# A nanobody against a possible transcriptional regulator

The nanobody covered a largely helical surface of its target, a possible transcriptional regulator from the Terrabacteria group. Acidic side chains were plentiful there, interspersed with arginines, valines and a tyrosine.

Target sequence: MTGLSNYFRTRAALVTGTVDAIVEREMSEVGVLAPTSAEDLVDALCGLIDYTNVANRTVTAARLVLFLEASHDPALREALARGRAAMEASAVSAFHRLGARDPQTAATAVMACAEGLILHRIARHDTADPRPTFELVVRAAVS

Starting nanobody: DVQLVESGGGLVQPGGSLRLSCAASESIANVKYEAWYRQGPGEQRELVAVILRDGRKDYADSVKGRFTISRDNAKNMVYLLMSNLRPEDTAVYYCNRNYRRPWGQGTQVTVSS

Computed backbone of the complex, before any changes:
Amino acid sequence: MTGLSNYFRTRAALVTGTVDAIVEREMSEVGVLAPTSAEDLVDALCGLIDYTNVANRTVTAARLVLFLEASHDPALREALARGRAAMEASAVSAFHRLGARDPQTAATAVMACAEGLILHRIARHDTADPRPTFELVVRAAVS
Amino acid sequence: DVQLVESGGGLVQPGGSLRLSCAASESIANVKYEAWYRQGPGEQRELVAVILRDGRKDYADSVKGRFTISRDNAKNMVYLLMSNLRPEDTAVYYCNRNYRRPWGQGTQVTVSS
């Protein structure tokens, strides 16, 4: 039990760290972390969704599996929460620069929306245009 | 307004090759992504190839090993070399930069025996 549990925890932590680093780098390259306007952010978010269907599909699927595993593993949940907190802080900073009245809530809303759309593409093979959804949420977030 | 113009499409036999070109009407500031999309009959537009600012290239699984994206920054051109073409590659091909609208008119690629 202890030895096997440590093996899974160590392997999961290594995989989580690798996945988070890849996702963060690609979010930076797409421009999600440093938007210059609400329109720029919507463009970048749409690009991120498209990119997860091409380059990041395996990494994105692995991230979803790790989130499900975390529901049963407090140590894994804590490790994922630390990585997510860094991305949330970056998103909050982006919304603050965009003039959002409540950058914390704005970041939460947009991140949940993006995660849901990615899940739909992975799980349901849904390829509908994400732009109307992001326009709705981003407009509300920065109003 | 910057316009993107795709060219190089045509009718080709299975196994054949084509090189698509993408020209911009003027230089585009802050280009982060350059990409090729395609839209087959009755299908949604899908991303098939991307080249990032740092030169990394990524491809849809359906075209890996057969398609190559490249760019010439001096000429402000982006290319898609398509090899070993298959009937399912039949589509209108579009280039895009920074994931922005509007889309160009695209260039038709038809793979038929």
């Amino acid at each position: 039990m202890t030895g096997l549990s440590n093996y899974f925890r160590t392997r999961a932590a290594l995989v989580t760290g690798t996945v988070d680093a890849i996702v963060e780098r690609e979010m930076s390259e797409v421009g999600v972390l440093a938007p210059t306007s609400a329109e720029d952010l919507v463009d970048a978010l749409c690009g991120l969704i498209d990119y997860t269907n091409v380059a990041n599909r395996t990494v994105t699927a692995a991230r979803l599996v790790l989130f499900l595993e975390a529901s049963h593993d407090p140590a894994l949940r804590e490790a994922l929460a630390r990585g997510r907190a860094a991305m949330e802080a970056s998103a909050v900073s982006a919304f603050h620069r965009l003039g959002a009245r409540d950058p914390q809530t704005a970041a939460t809303a947009v991140m949940a929306c993006a995660e849901g759309l990615i899940l739909h593409r992975i799980a349901r093979h849904d390829t509908a245009d994400p732009r109307p959804t992001f326009e709705l949420v981003v407009r509300a977030a920065v109003s | 307004d910057v316009q993107l113009v795709e060219s190089g499409g045509g009718l080709v036999q299975p196994g054949g090759s084509l090189r698509l070109s993408c020209a911009a009407s003027e230089s585009i500031a802050n280009v982060k992504y350059e990409a090729w999309y395609r839209q087959g009959p009755g299908e949604q537009r899908e991303l098939v190839a991307v080249i990032l600012r740092d030169g990394r290239k990524d491809y849809a699984d359906s075209v890996k090993g057969r398609f190559t994206i490249s760019r010439d920054n001096a000429k402000n051109m982006v290319y898609l070399l398509m090899s070993n073409l298959r009937p399912e590659d039949t589509a209108v091909y579009y280039c895009n930069r920074n994931y922005r609208r509007p889309w160009g008119q695209g260039t038709q690629v038809t793979v038929s025996s």

All structures and effects on binding described here were computed by a predictive model, and none was measured. Residues are numbered sequentially along each chain, without an antibody numbering scheme.

Initially, binder CDR1 lay against target V30, CDR2 gathered around target Y51, and CDR3 reached target D43, G47, R131 and E135. Framework residues met target D50, V54 and T127.

## The CDR loops and the helical face

The first variant combined L52F and D54H in CDR2. L52 had rested on target Y51, while D54 sat near the like-charged target E29. Predicted affinity increased, and this variant became the running best. F52 contacted both E29 and Y51, whereas H54 had no stable partner. A broader packing surface and relief of repulsion may have outweighed the loss of framework contacts with target D50.

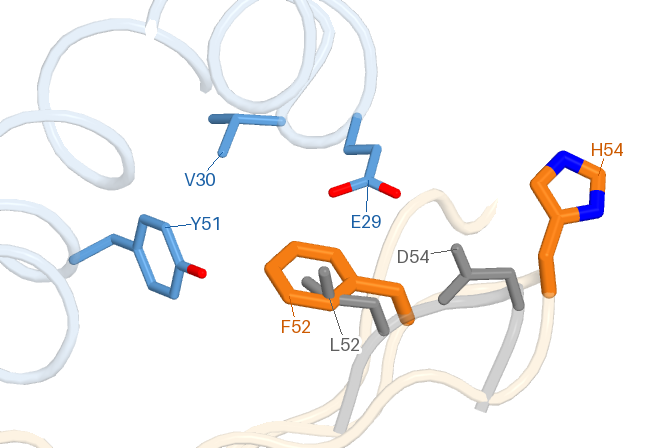
L52F and D54H near target E29, V30 and Y51, with old side chains in gray, new ones in orange and target residues in blue. In every panel, a dashed line is a polar contact in that particular model; a bond that most other predictions lack is treated as absent in the text.

K32I in CDR1 was next paired with R100K in CDR3. K32 had lain against target V30 and G31, and R100 had only grazed target D43. The pair came out far behind in the prediction. The model could not place the nanobody reliably, leaving no contacts to explain the loss.

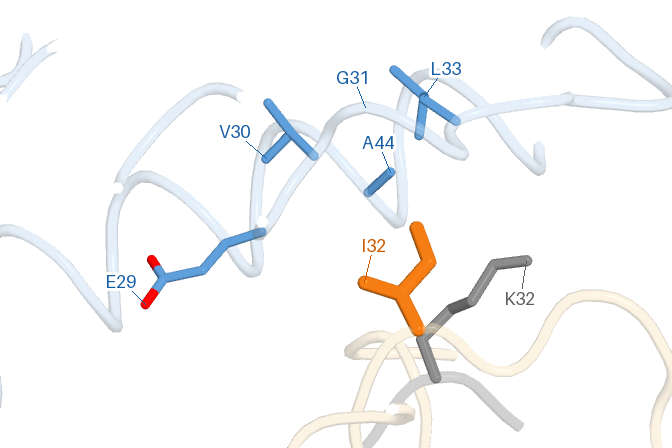
K32I beside target E29, V30 and G31.

R56I and Y99Q replaced two well-connected residues. R56, although close to target R25, had formed a salt bridge with target E29 and a hydrogen bond with Y51. Y99 had covered target C46 and G47, with a backbone hydrogen bond to R131. Predicted affinity decreased sharply, and no dependable binding geometry emerged. Disrupting either set of interactions could have been responsible.

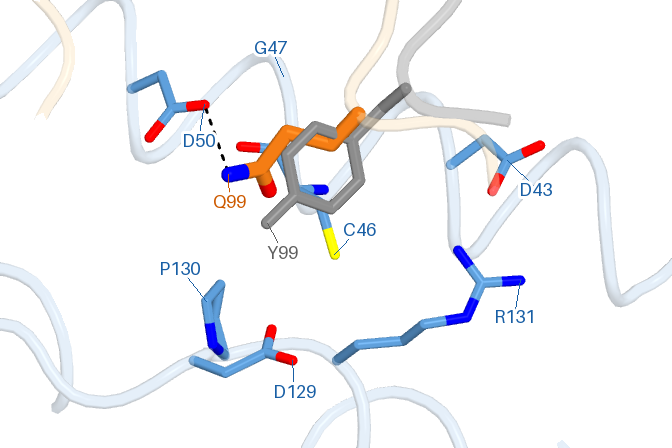
Y99Q among target D43, C46, G47, D50 and R131.

Another variant carried V50L and N98D, where V50 had touched target Y51 and N98 had brushed target D43. By the model, it was much less likely to bind. Its placement was uncertain, although repulsion between the new carboxylate and D43 was a plausible cause.

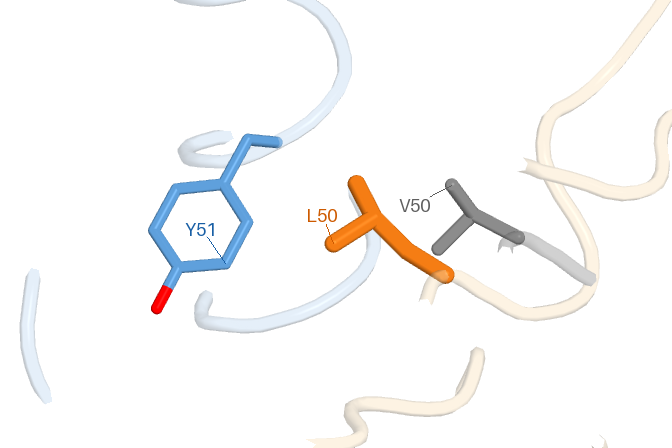
V50L next to target Y51.

K32N with R100K revisited the lysine on target V30 and G31 and the arginine at the edge of target D43. The result was a predicted gain, and both substitutions were carried forward. N32 retained the V30 contact, and K100 formed salt bridges with target D40 and D43. Binder Q44 and Y99 also gained hydrogen bonds to target T127 and D50, respectively. Because R100K had also accompanied K32I, that earlier loss pointed to isoleucine, whose branched, nonpolar side chain may have fitted position 32 poorly.

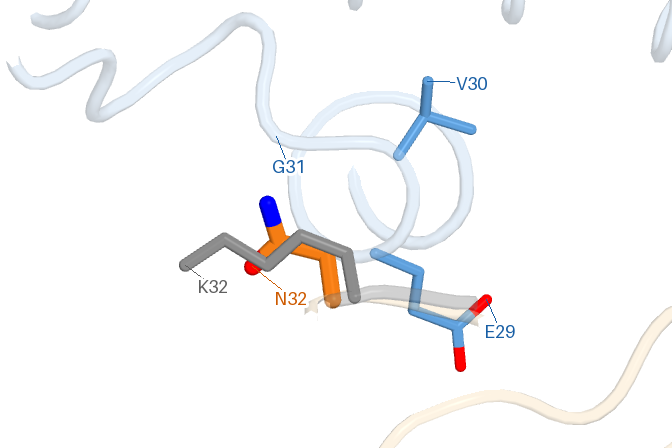
K32N beside target E29, V30 and G31.

Within CDR3, N98S and Y99D altered the marginal contact with target D43 and the tyrosine that engaged target C46, G47, D50 and R131. Predicted affinity was far lower. The complex could not be modelled with confidence, but aspartate at 99 would have removed a ring and brought negative charge close to D50.

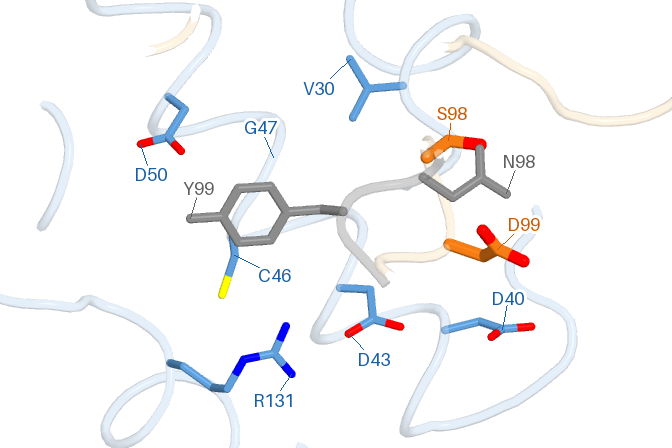
Y99D and N98S, laid onto the earlier design's pose, near target D43, C46, G47, D50 and R131.

## Around target Y51 and V30

V50L was then tested alone, enlarging a side chain that abutted target Y51. Predicted affinity was essentially unchanged, and valine was retained. L50 still met Y51; elsewhere, binder L47 gained contact with target D50, while the recently acquired hydrogen bonds of Q44 and Y99 disappeared. This tolerance suggested that N98D had driven the earlier paired loss, although the background had since changed.

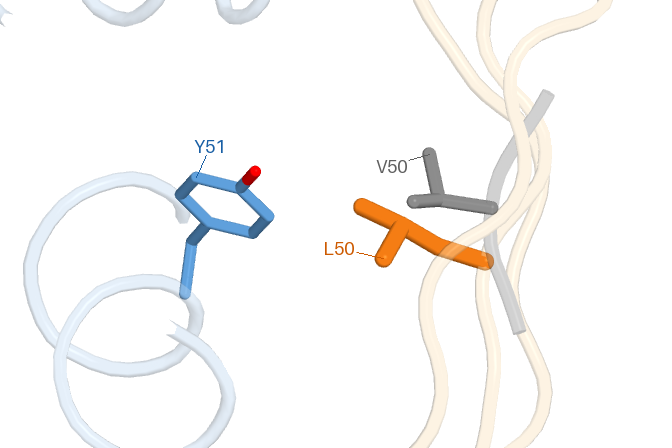
V50L and the neighbouring target Y51.

F52L restored the original leucine in place of the ring spanning target E29 and Y51. This variant came out behind in the prediction. Leucine reached the same two residues, but binder Q44, L47 and R56 lost packing against target T127, Y51 and R25, respectively, even as Y37 regained its hydrogen bond to target D50. Phenylalanine therefore appeared to contribute in its own right, perhaps by seating the wider interface.

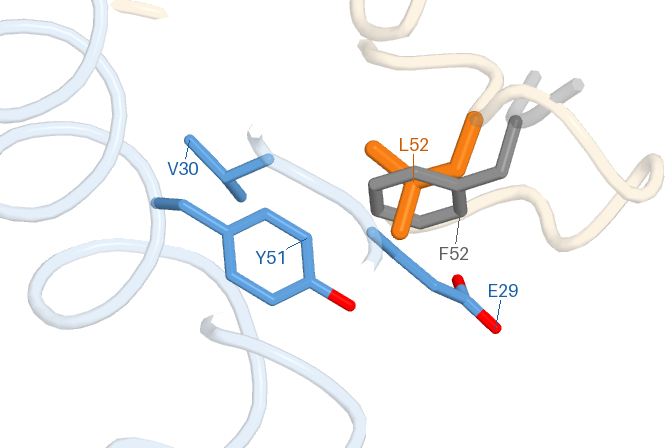
F52L near target E29, V30 and Y51.

Y33F and Y59F each removed a hydroxyl group. Y33 had leaned on target V30, and Y59 had made only glancing contact with target V54 and A55. A large predicted loss followed. F33 had no persistent target contact, F59 still skimmed A55, and binder Q44 lost its hydrogen bond to target T127. The Y33 hydroxyl may have helped position its ring, but the two substitutions were not separated.

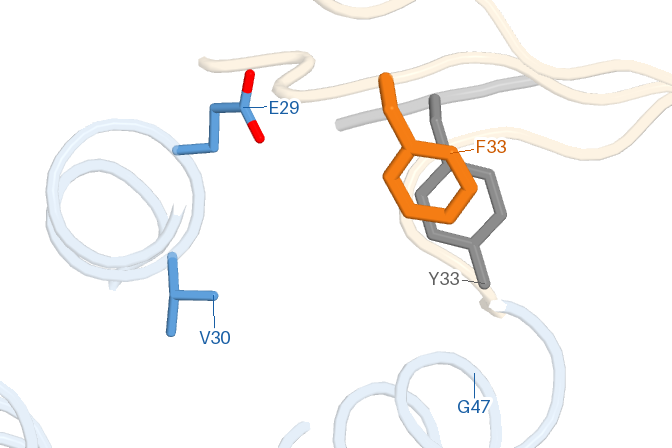
Y33F with target E29, V30 and G47.

N32D and N98G replaced the asparagines that lay on target V30 and just reached target D43. The model rated this variant far less likely to bind. D32 stayed on V30 and G98 made a backbone hydrogen bond with target R131, but the nanobody shifted. Binder Y37 gained contacts with target D50, while L47 and D58 lost packing on target Y51 and Q44 on T127. Added charge near an acidic surface, or a more flexible CDR3, could have caused the movement.

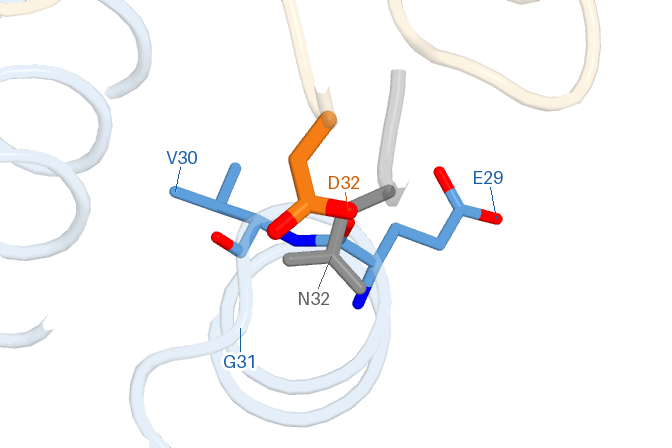
N32D beside target E29, V30 and G31.

At the margin of CDR2, H54R replaced a residue with no regular partner, and Y59S one that lightly touched target V54 and A55. The variant came out level in the prediction and was not adopted. Neither new side chain engaged the target consistently, suggesting that both positions were peripheral. Tolerance of serine at 59 also cast further suspicion on Y33F in the earlier pair.

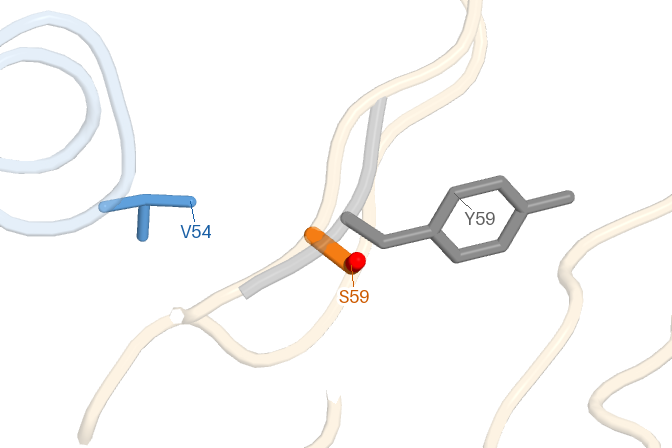
Y59S near target V54.

R56Q was combined with N98I. R56 had contacted target R25, E29 and Y51, whereas N98 had scarcely reached target D43. Predicted affinity decreased steeply, with no reliable arrangement of the two chains. Glutamine could not have preserved the E29 salt bridge, but isoleucine might equally have disturbed CDR3.

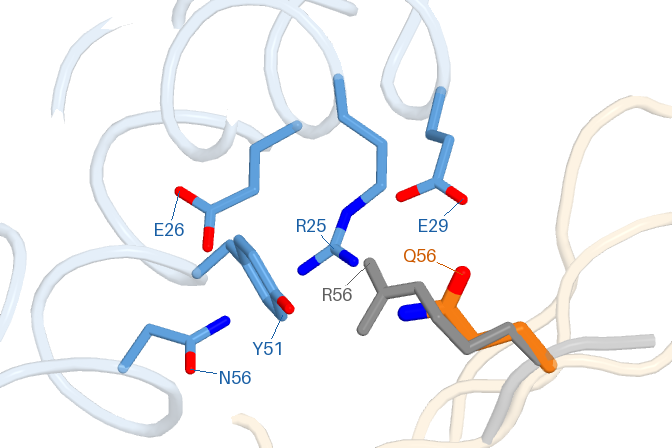
R56Q, superimposed on the earlier design's pose, with target R25, E26, E29 and Y51.

Y33F returned alongside N98S, changing the residues against target V30 and at the fringe of target D43. The variant fell far behind the running best in the prediction. Both new residues kept their predecessors' contacts, so the contacts did not explain the result.

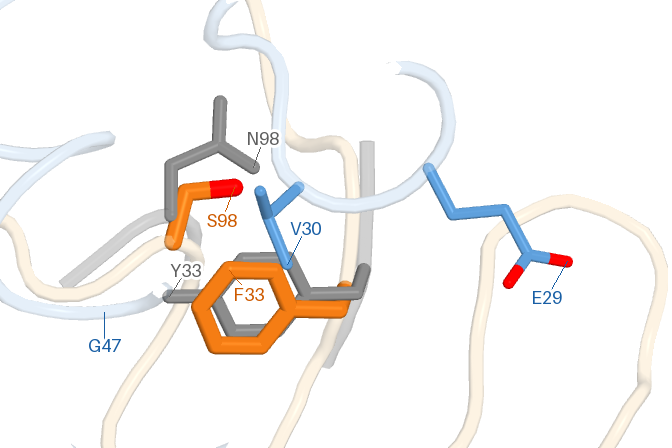
Y33F and N98S with target E29, V30 and G47.

## CDR3 and target R131

The single substitution Y99H exchanged the ring that lay over target C46, G47 and D50, hydrogen-bonded to D50 and made a backbone hydrogen bond with R131. Predicted affinity was higher, making this the running best. H99 fitted against target D43, C46 and G47, kept both hydrogen bonds and added another to R131. Binder Y37 and L47 also regained their contacts with D50. The smaller ring, able to donate and accept hydrogen bonds, probably suited a site flanked by opposite charges.

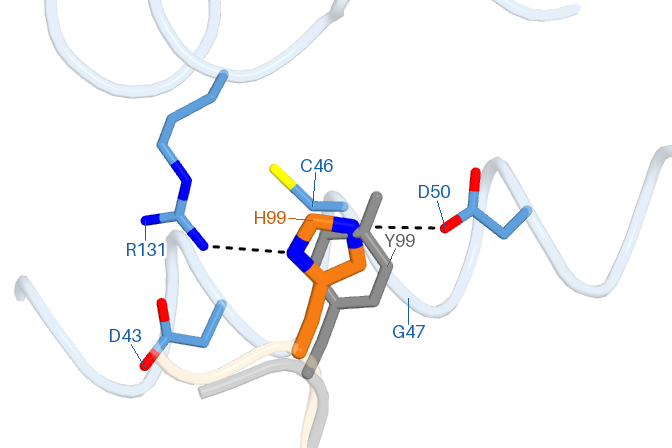
Y99H among target D43, C46, G47, D50 and R131.

F52Y and R101Q modified the ring on target E29 and Y51 and the arginine that lay against target R131 while forming a salt bridge with E135. Predicted affinity was much lower. Y52 kept both partners and Q101 still touched R131, but the salt bridge was gone, and binder D58 no longer packed against target Y51. The bridge may have been worth more than relief of repulsion from R131, although the added hydroxyl could also have contributed.

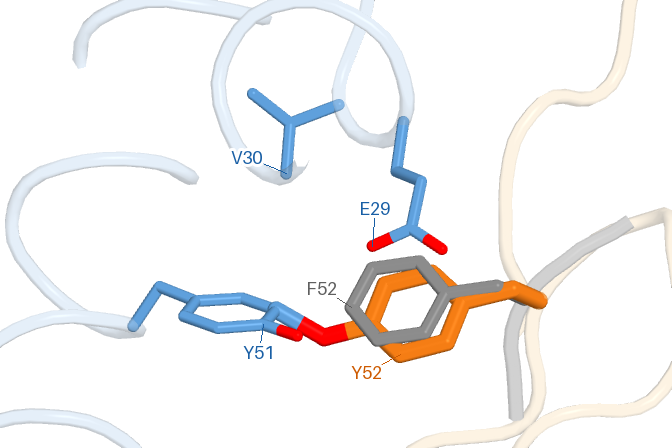
F52Y near target E29, V30 and Y51.

## The interface as a whole

The best design overall was the Y99H variant, which also carried K32N, L52F, D54H and R100K. Its interface was modelled confidently, and its predicted affinity was far higher than that of the starting nanobody.

Final nanobody: DVQLVESGGGLVQPGGSLRLSCAASESIANVNYEAWYRQGPGEQRELVAVIFRHGRKDYADSVKGRFTISRDNAKNMVYLLMSNLRPEDTAVYYCNRNHKRPWGQGTQVTVSS

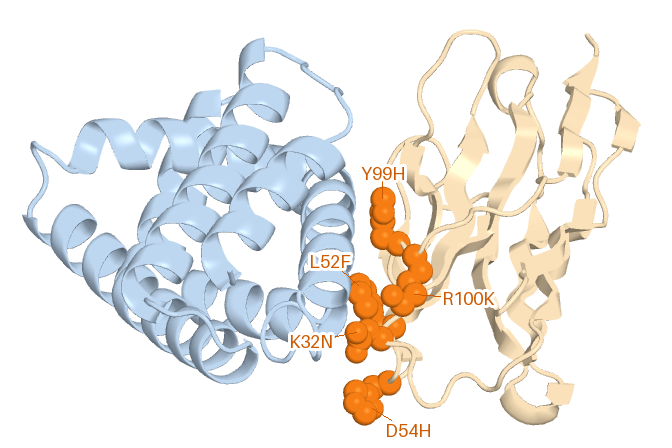
The final complex, with the target in pale blue, the binder in pale orange and side chains that differ from the start as orange spheres.

The predictions favored histidine at binder position 99, linking target D50 and R131, and phenylalanine at 52, across target E29 and Y51. Single substitutions supported both preferences. Paired substitutions suggested a need for positive side chains facing target carboxylates: R56 at E29, K100 at D40 and D43, and R101 at E135. In the favored design, binder N32 and Y33 covered target V30, binder L47, V50 and D58 surrounded target Y51, and framework Y37 and Q44 hydrogen-bonded to target D50 and T127.

Binder positions 50, 54 and 59 tolerated some change. On the less direct evidence of pairs, the predictions argued against adding acidic residues at 32, 98 or 99, placing isoleucine at 32, or removing the Y33 hydroxyl. They also favored keeping N98: despite its slight contact with the target, every variant that replaced it showed a large predicted loss.